# Substitutions in a minibinder against a bacterial response regulatory domain

The target was a response regulatory domain-containing protein from an Alphaproteobacteria bacterium. Its site combined a largely hydrophobic helical face with loops bearing acidic and basic residues.

Target sequence: MNKAIIIMLISVNDMPRPRLLIIDDEEMFCAFVAEVAEEMGYEVRVLTTSGEFIATFNAFQPQAVFLDMVMPELDGTEITRLLAERKFCGKLFIVTGYNQQYSKIAKALGELGGLSDVERLSKPLRLEELRRVLRI

Starting 64-residue minibinder: QRSVYDRIYQALEEFAEKNPNFTREEFKKEYRRVAKEISEDEEYYDDEAFIEFLYRRLRKKVRR

Co-folded model of the target and the binder:
């Protein structure tokens, strides 16, 4: 059997699915985003509280993170700092419905900490925008 | 404070439980009524994809 052909087939067929971590306490927002992302080929994990963030991030190793800035007992600026400490090199989407200044501060702090790909999004997110940001 | 997403879902969940044989068009009409009422000073969530997502989810929850 030709090893070069097997290596090529394994490489093509084993392309990893992109992994999306959603950190948001709104069940319906998370479920909607997860459905869209899964249709686009993502593997999705959802956290509605902060308690499992470090363990989940380390185990899941996401390429994209949706982070809601306003959750009970969770400071989104702290999560952004933790992502920078973990040397997260994927796409961070900072999502907010009301507090635009909070998301600006979190983006600035993430970039100072070394995050290179941070985008701010506002709820509500329509399907077309969601597909745009999740593409690639 | 509950988000607009959660308040819309809660109202539509109550609608679906009271009307378990709701049609797609009845659901869309009720969704838009609820979303307009809840989104006082902001554009209500008028996204056909999200509405269809909720319709399928709630129909599955209450219908057999």

The target's helical face included Met28, Phe29, Ala31, Phe32 and Glu35, while its loops supplied Asp25, Glu26, Tyr98 and Lys123 through Arg126. All structures and binding effects were computed, not measured. Each round altered the working design, meaning the best design up to that point, and all substitutions were in the binder.

## Round 1: Glu42 to Arg and Phe50 to Leu

Modelling estimated that Glu42 to Arg with Phe50 to Leu greatly diminished binding. Phe50, in helix 3, had rested against target Phe32, whereas Glu42 had no steady contact. The variant could not be placed reliably and was discarded. Loss of aromatic packing was a plausible cause, although neither substitution was tested alone.

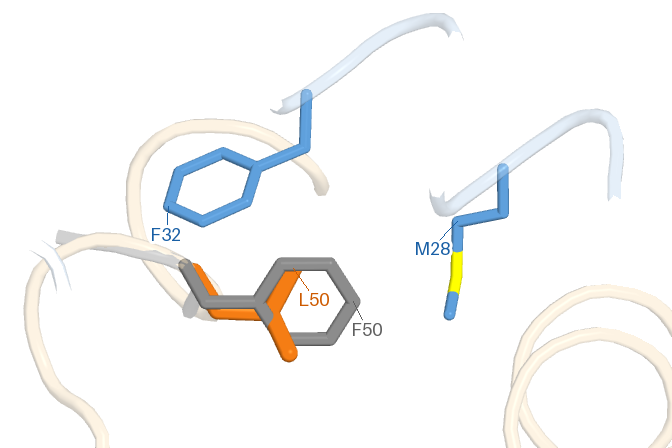
Phe50 to Leu beside target Met28 and Phe32, with the old side chain gray, the new one orange and target residues blue. These views use one predicted model apiece and draw its polar contacts as dashes; the text follows the consensus of the predictions, so the two can differ.

## Round 2: Val4 to Pro

Val4 to Pro was predicted to make little difference. At the start of helix 1, valine grazed target Tyr98 and proline grazed target Glu26. Binder Tyr44 and Leu54 gained packing on target Lys123 and Met28, respectively, without evident benefit, and Val4 stayed.

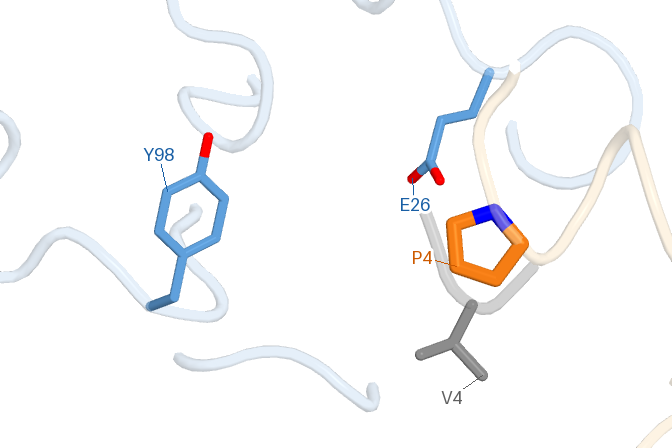
Val4 to Pro with target Glu26 and Tyr98.

## Round 3: Glu42 to Ala and Asp46 to Lys

For predicted binding, Glu42 to Ala with Asp46 to Lys was neutral. Loop position 42 still lacked a steady partner. The backbone hydrogen bond from Asp46 to target Arg126 gave way to a marginal contact, suggesting that it was dispensable. Neither substitution was kept.

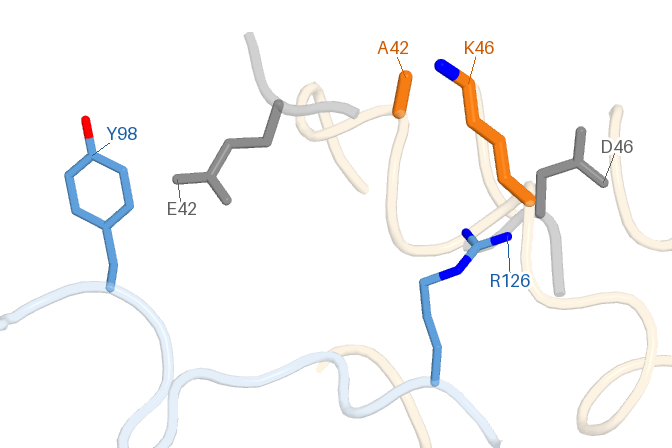
Asp46 to Lys and Glu42 to Ala with target Tyr98 and Arg126.

## Round 4: Glu48 to Asp and Ala49 to Gly

When Glu48 to Asp and Ala49 to Gly were introduced, computed binding improved greatly, and both were carried forward. In helix 3, position 48 had no steady contact before or after. Ala49 had packed against target Leu127, while glycine only brushed Leu127 and Phe32. Binder Glu43 gained a backbone hydrogen bond to target Arg126. Removing the methyl group may have let the binder settle differently, but the two effects could not be separated.

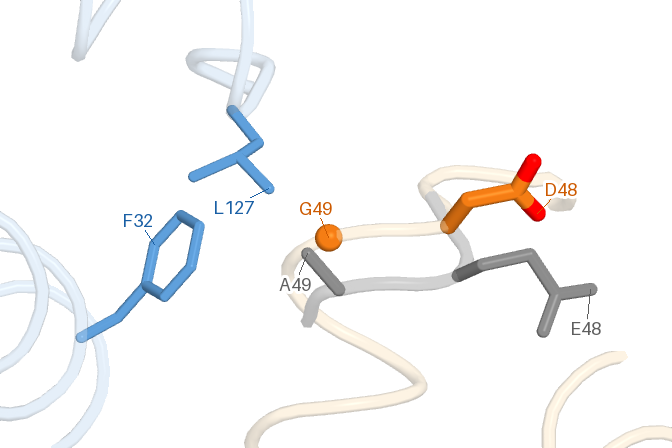
Ala49 to Gly and Glu48 to Asp with target Phe32 and Leu127.

## Round 5: Asp6 to Ser

The Asp6 to Ser variant showed reduced predicted binding and was dropped. In the working design, Asp6 lay against target Glu26 and hydrogen-bonded to the backbone of Glu27 and Met28. Serine scarcely reached Glu26, and binder Tyr5 lost its backbone bond to that residue. A carboxylate suits the exposed amides at the start of a helix, which probably outweighed the nearby negative charge.

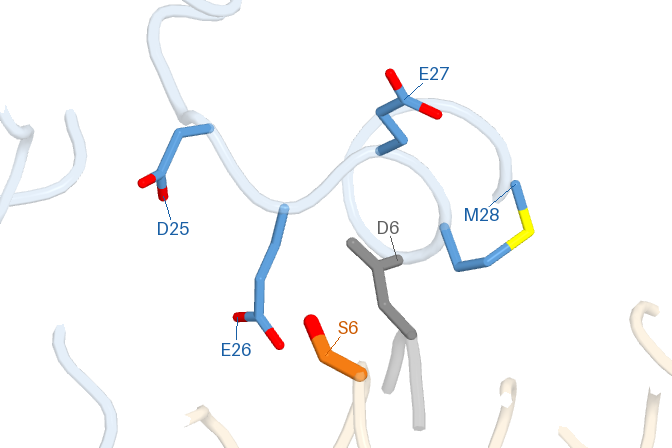
Asp6 to Ser with target Asp25, Glu26, Glu27 and Met28.

## Round 6: Tyr9 to Met

With Tyr9 to Met, modelled binding came out far weaker. Both side chains packed against target Met28, and binder Tyr45 gained contact with target Leu125. However, binder Tyr5 lost hydrogen bonds to target Glu26 and Leu125, as did binder Asp6 to target Glu27. Tyr9 was retained, and its ring may have helped hold helix 1 in position for those bonds.

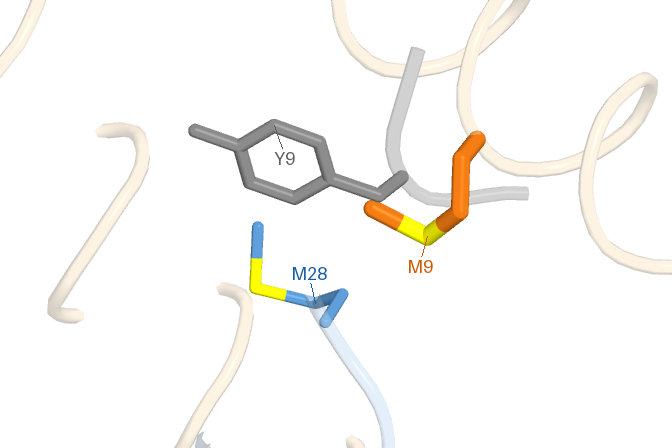
Tyr9 to Met with target Met28.

## Round 7: Ser3 to Thr and Asp41 to Gly

Modelling estimated that Ser3 to Thr with Asp41 to Gly left binding about the same. Threonine lacked serine's hydrogen bond to target Glu26, and glycine gave up packing on target Tyr98. Binder Glu43 lost its bond to target Arg126, but a new backbone bond from binder Asp6 to target Glu26 may have compensated. The pair was not adopted.

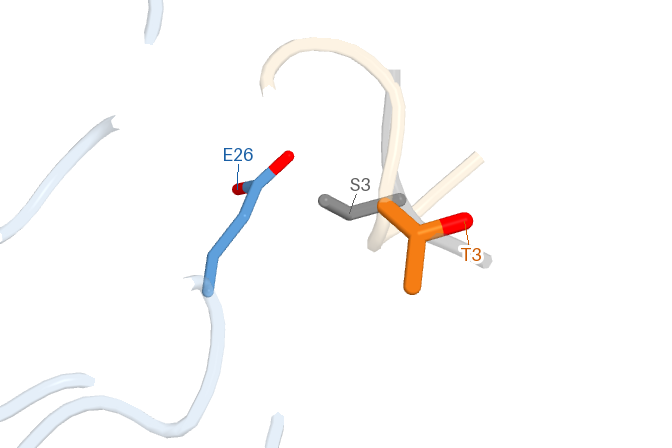
Ser3 to Thr with target Glu26.

## Round 8: Tyr5 to Glu and Asp48 to Leu

Tyr5 to Glu with Asp48 to Leu was predicted to be a large impairment and was rejected. Tyr5 had packed among target Glu26, Phe29, Lys123 and Pro124 and hydrogen-bonded to Glu26 and Leu125. Glutamate instead put a like charge near Glu26, and binder Asp6 lost its bonds to the target backbone. Position 48 remained without steady contact, making the missing tyrosine the likelier, though unproven, cause.

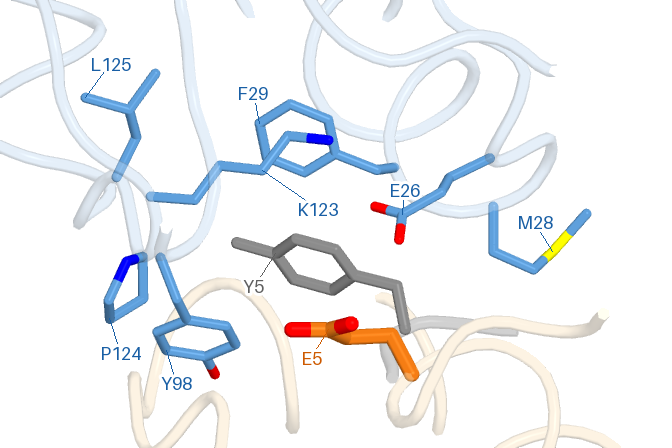
Tyr5 to Glu with target residues including Glu26, Phe29, Lys123, Pro124 and Leu125.

## Round 9: Arg57 to Glu

For computed binding, Arg57 to Glu was strongly detrimental. Arginine in helix 3 had leaned on target Met28, whereas glutamate sat near target Glu35. Binder Tyr5 and Asp6 also lost hydrogen bonds to target Glu26 and Glu27, suggesting that repulsion and lost packing disturbed the wider interface. Arg57 stayed.

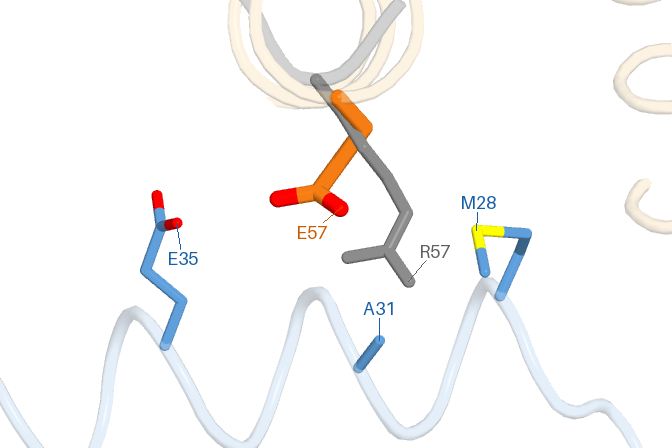
Arg57 to Glu with target Met28, Ala31 and Glu35.

## Round 10: Gly49 to Asp

When Gly49 to Asp was introduced, predicted binding weakened. Aspartate packed against target Leu127, which glycine had only skimmed, but placing a charge against a hydrophobic side chain probably cost favorable hydration. Glycine was kept.

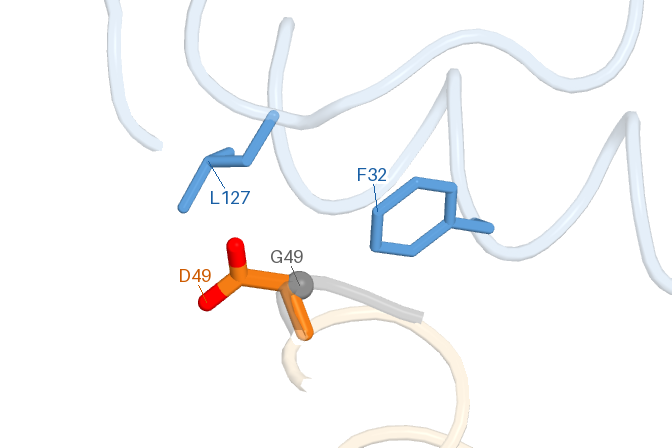
Gly49 to Asp with target Phe32 and Leu127.

## Round 11: Tyr44 to Phe and Arg56 to Lys

The variant with Tyr44 to Phe and Arg56 to Lys showed essentially unchanged predicted binding. Phenylalanine preserved the loop's contact with target Pro124 and added Tyr98, while lysine lost arginine's salt bridge to target Glu35. The effects may have been small or may have cancelled, and neither substitution was kept.

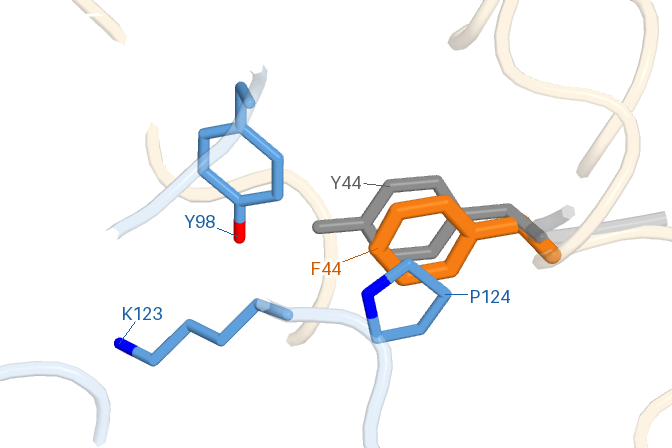
Tyr44 to Phe with target Tyr98, Lys123 and Pro124.

## Round 12: Tyr44 to Leu and Phe53 to Tyr

With Tyr44 to Leu and Phe53 to Tyr, modelled binding came out far weaker. Leucine hardly reached target Pro124. Tyr53 kept phenylalanine's contacts with target Ala31, Phe32 and Glu35 and added Met28, but binder Arg56 lost its salt bridge. Either the missing ring at 44 or the added hydroxyl at 53 could have been responsible, and both changes were discarded.

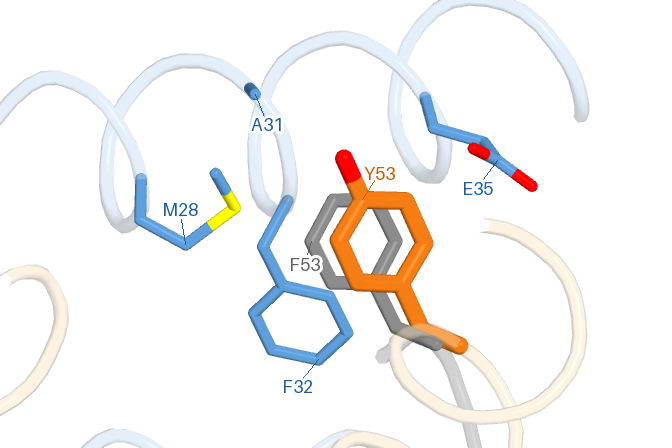
Phe53 to Tyr with target Met28, Ala31, Phe32 and Glu35.

## Round 13: Asp47 to Gln

Modelling estimated that Asp47 to Gln boosted binding, and it entered the working design. Aspartate had only brushed target Pro124, Leu125 and Arg126, whereas glutamine packed against Pro124. A longer, uncharged side chain probably suited the proline ring better, even though binder Ser3 and Glu43 lost hydrogen bonds to target Glu26 and Arg126.

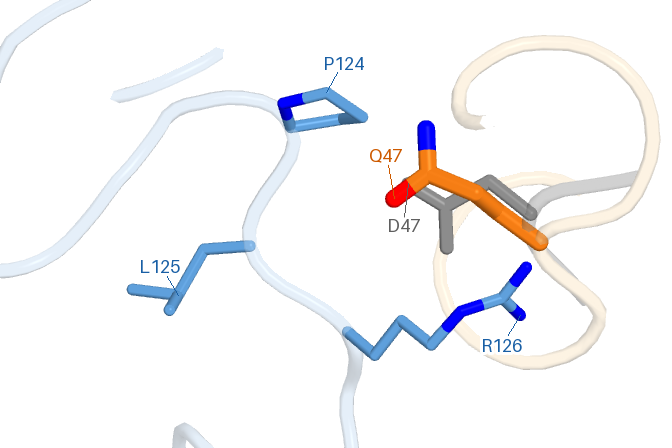
Asp47 to Gln with target Pro124, Leu125 and Arg126.

## Round 14: Ser3 to His and Lys28 to Arg

Ser3 to His with Lys28 to Arg was a predicted improvement, and both were kept. Serine had by then only grazed target Glu26, while histidine packed against Asp25 and Glu26 and hydrogen-bonded to Asp25. Binder Asp6 gained a backbone bond to target Glu26, and binder Gln47 reached target Arg126. Binder position 28, in helix 2, made no steady contact, so histidine was the more plausible contributor, though it was not tested alone.

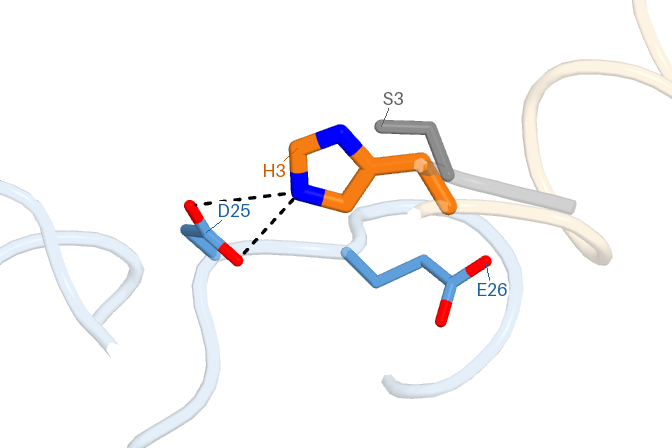
Ser3 to His with target Asp25 and Glu26.

## Round 15: Glu13 to Arg and Asp46 to Asn

For predicted binding, Glu13 to Arg with Asp46 to Asn was neutral. Neither residue at position 13 engaged the target steadily. Asparagine lost the backbone bond to target Arg126 at little apparent cost, echoing round 3. The working design was unchanged.

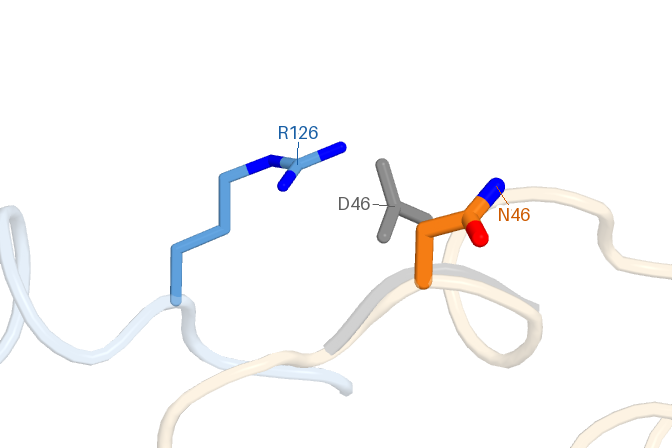
Asp46 to Asn with target Arg126.

## Round 16: Tyr9 to Asn

The Tyr9 to Asn variant showed greatly reduced predicted binding and was rejected. No reliable pose emerged, so its contacts were unknown. A short polar side chain presumably could not replace tyrosine against target Met28. Together with round 6, this suggested a need for the ring's size and shape beyond hydrophobicity alone.

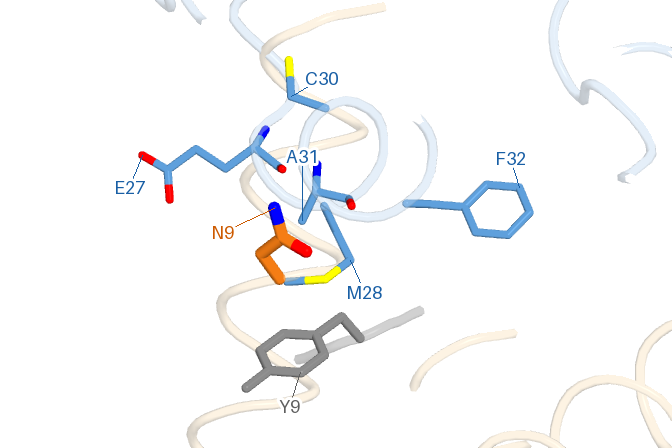
Tyr9 to Asn, laid onto the earlier design's pose, with target Glu27, Met28, Cys30, Ala31 and Phe32.

## Round 17: Asp46 to Lys and Leu54 to Thr

With Asp46 to Lys and Leu54 to Thr, computed binding came out far weaker. The variant could not be positioned with confidence and was dropped. Asp46 had bonded to target Arg126, and Leu54 had lain against target Met28. Because Lys46 was tolerated in round 3, albeit in another background, suspicion fell on the smaller, more polar threonine, which also favors helices less.

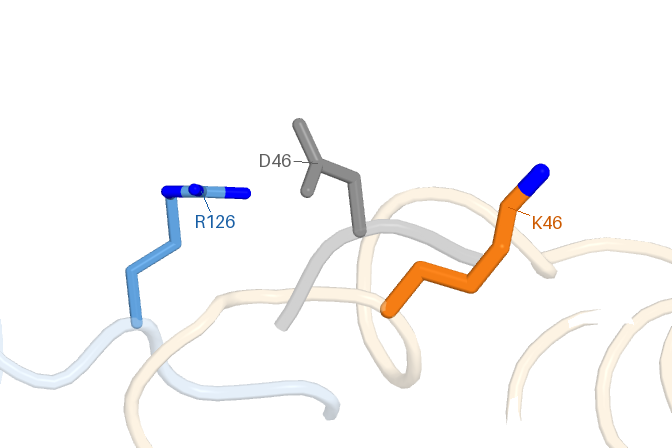
Asp46 to Lys, laid onto the earlier design's pose, with target Arg126.

## Round 18: Tyr44 to Trp

Modelling estimated that Tyr44 to Trp did not appreciably change binding. Tryptophan rested on target Pro124 as tyrosine had. Binder Tyr5 gained contact with target Met28, while binder Gln47 lost its packing on target Arg126. The larger ring apparently offered no net advantage, and Tyr44 stayed.

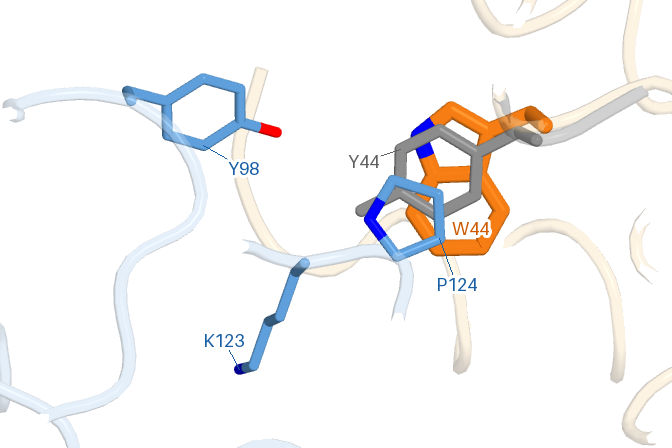
Tyr44 to Trp with target Tyr98, Lys123 and Pro124.

## The final design and the target's preferences

The best design came from round 14 and carried Ser3 to His, Lys28 to Arg, Asp47 to Gln, Glu48 to Asp and Ala49 to Gly. Its interface was modelled with confidence, and its predicted binding was far better than that of the starting design.

Final sequence: QRHVYDRIYQALEEFAEKNPNFTREEFRKEYRRVAKEISEDEEYYDQDGFIEFLYRRLRKKVRR

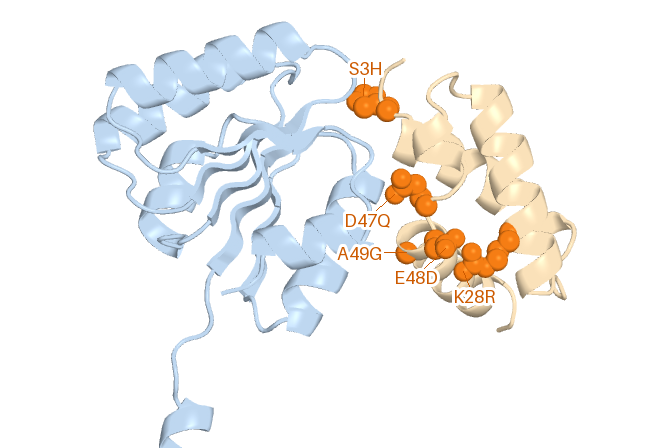
The final complex, with the target pale blue, the binder pale orange and side chains that differ from the start as orange spheres.

At the target's acidic loop, the predictions favored binder Tyr5 bridging to the target's Pro124 loop, Asp6 bonding to exposed backbone, and probably His3 reaching target Asp25. Over target Met28 and Phe32, they favored large packing side chains: tyrosine at binder position 9, arginine at 57 and, on evidence from paired substitutions only, Phe50, Phe53 and Leu54. Near target Pro124 and Leu127, they favored glutamine at binder position 47 and glycine at 49, and accepted each aromatic residue tried at 44. The predictions argued against acidic residues at binder positions 49, 57 and probably 5, against serine in place of Asp6, and against shrinking the side chains that covered the target's hydrophobic face.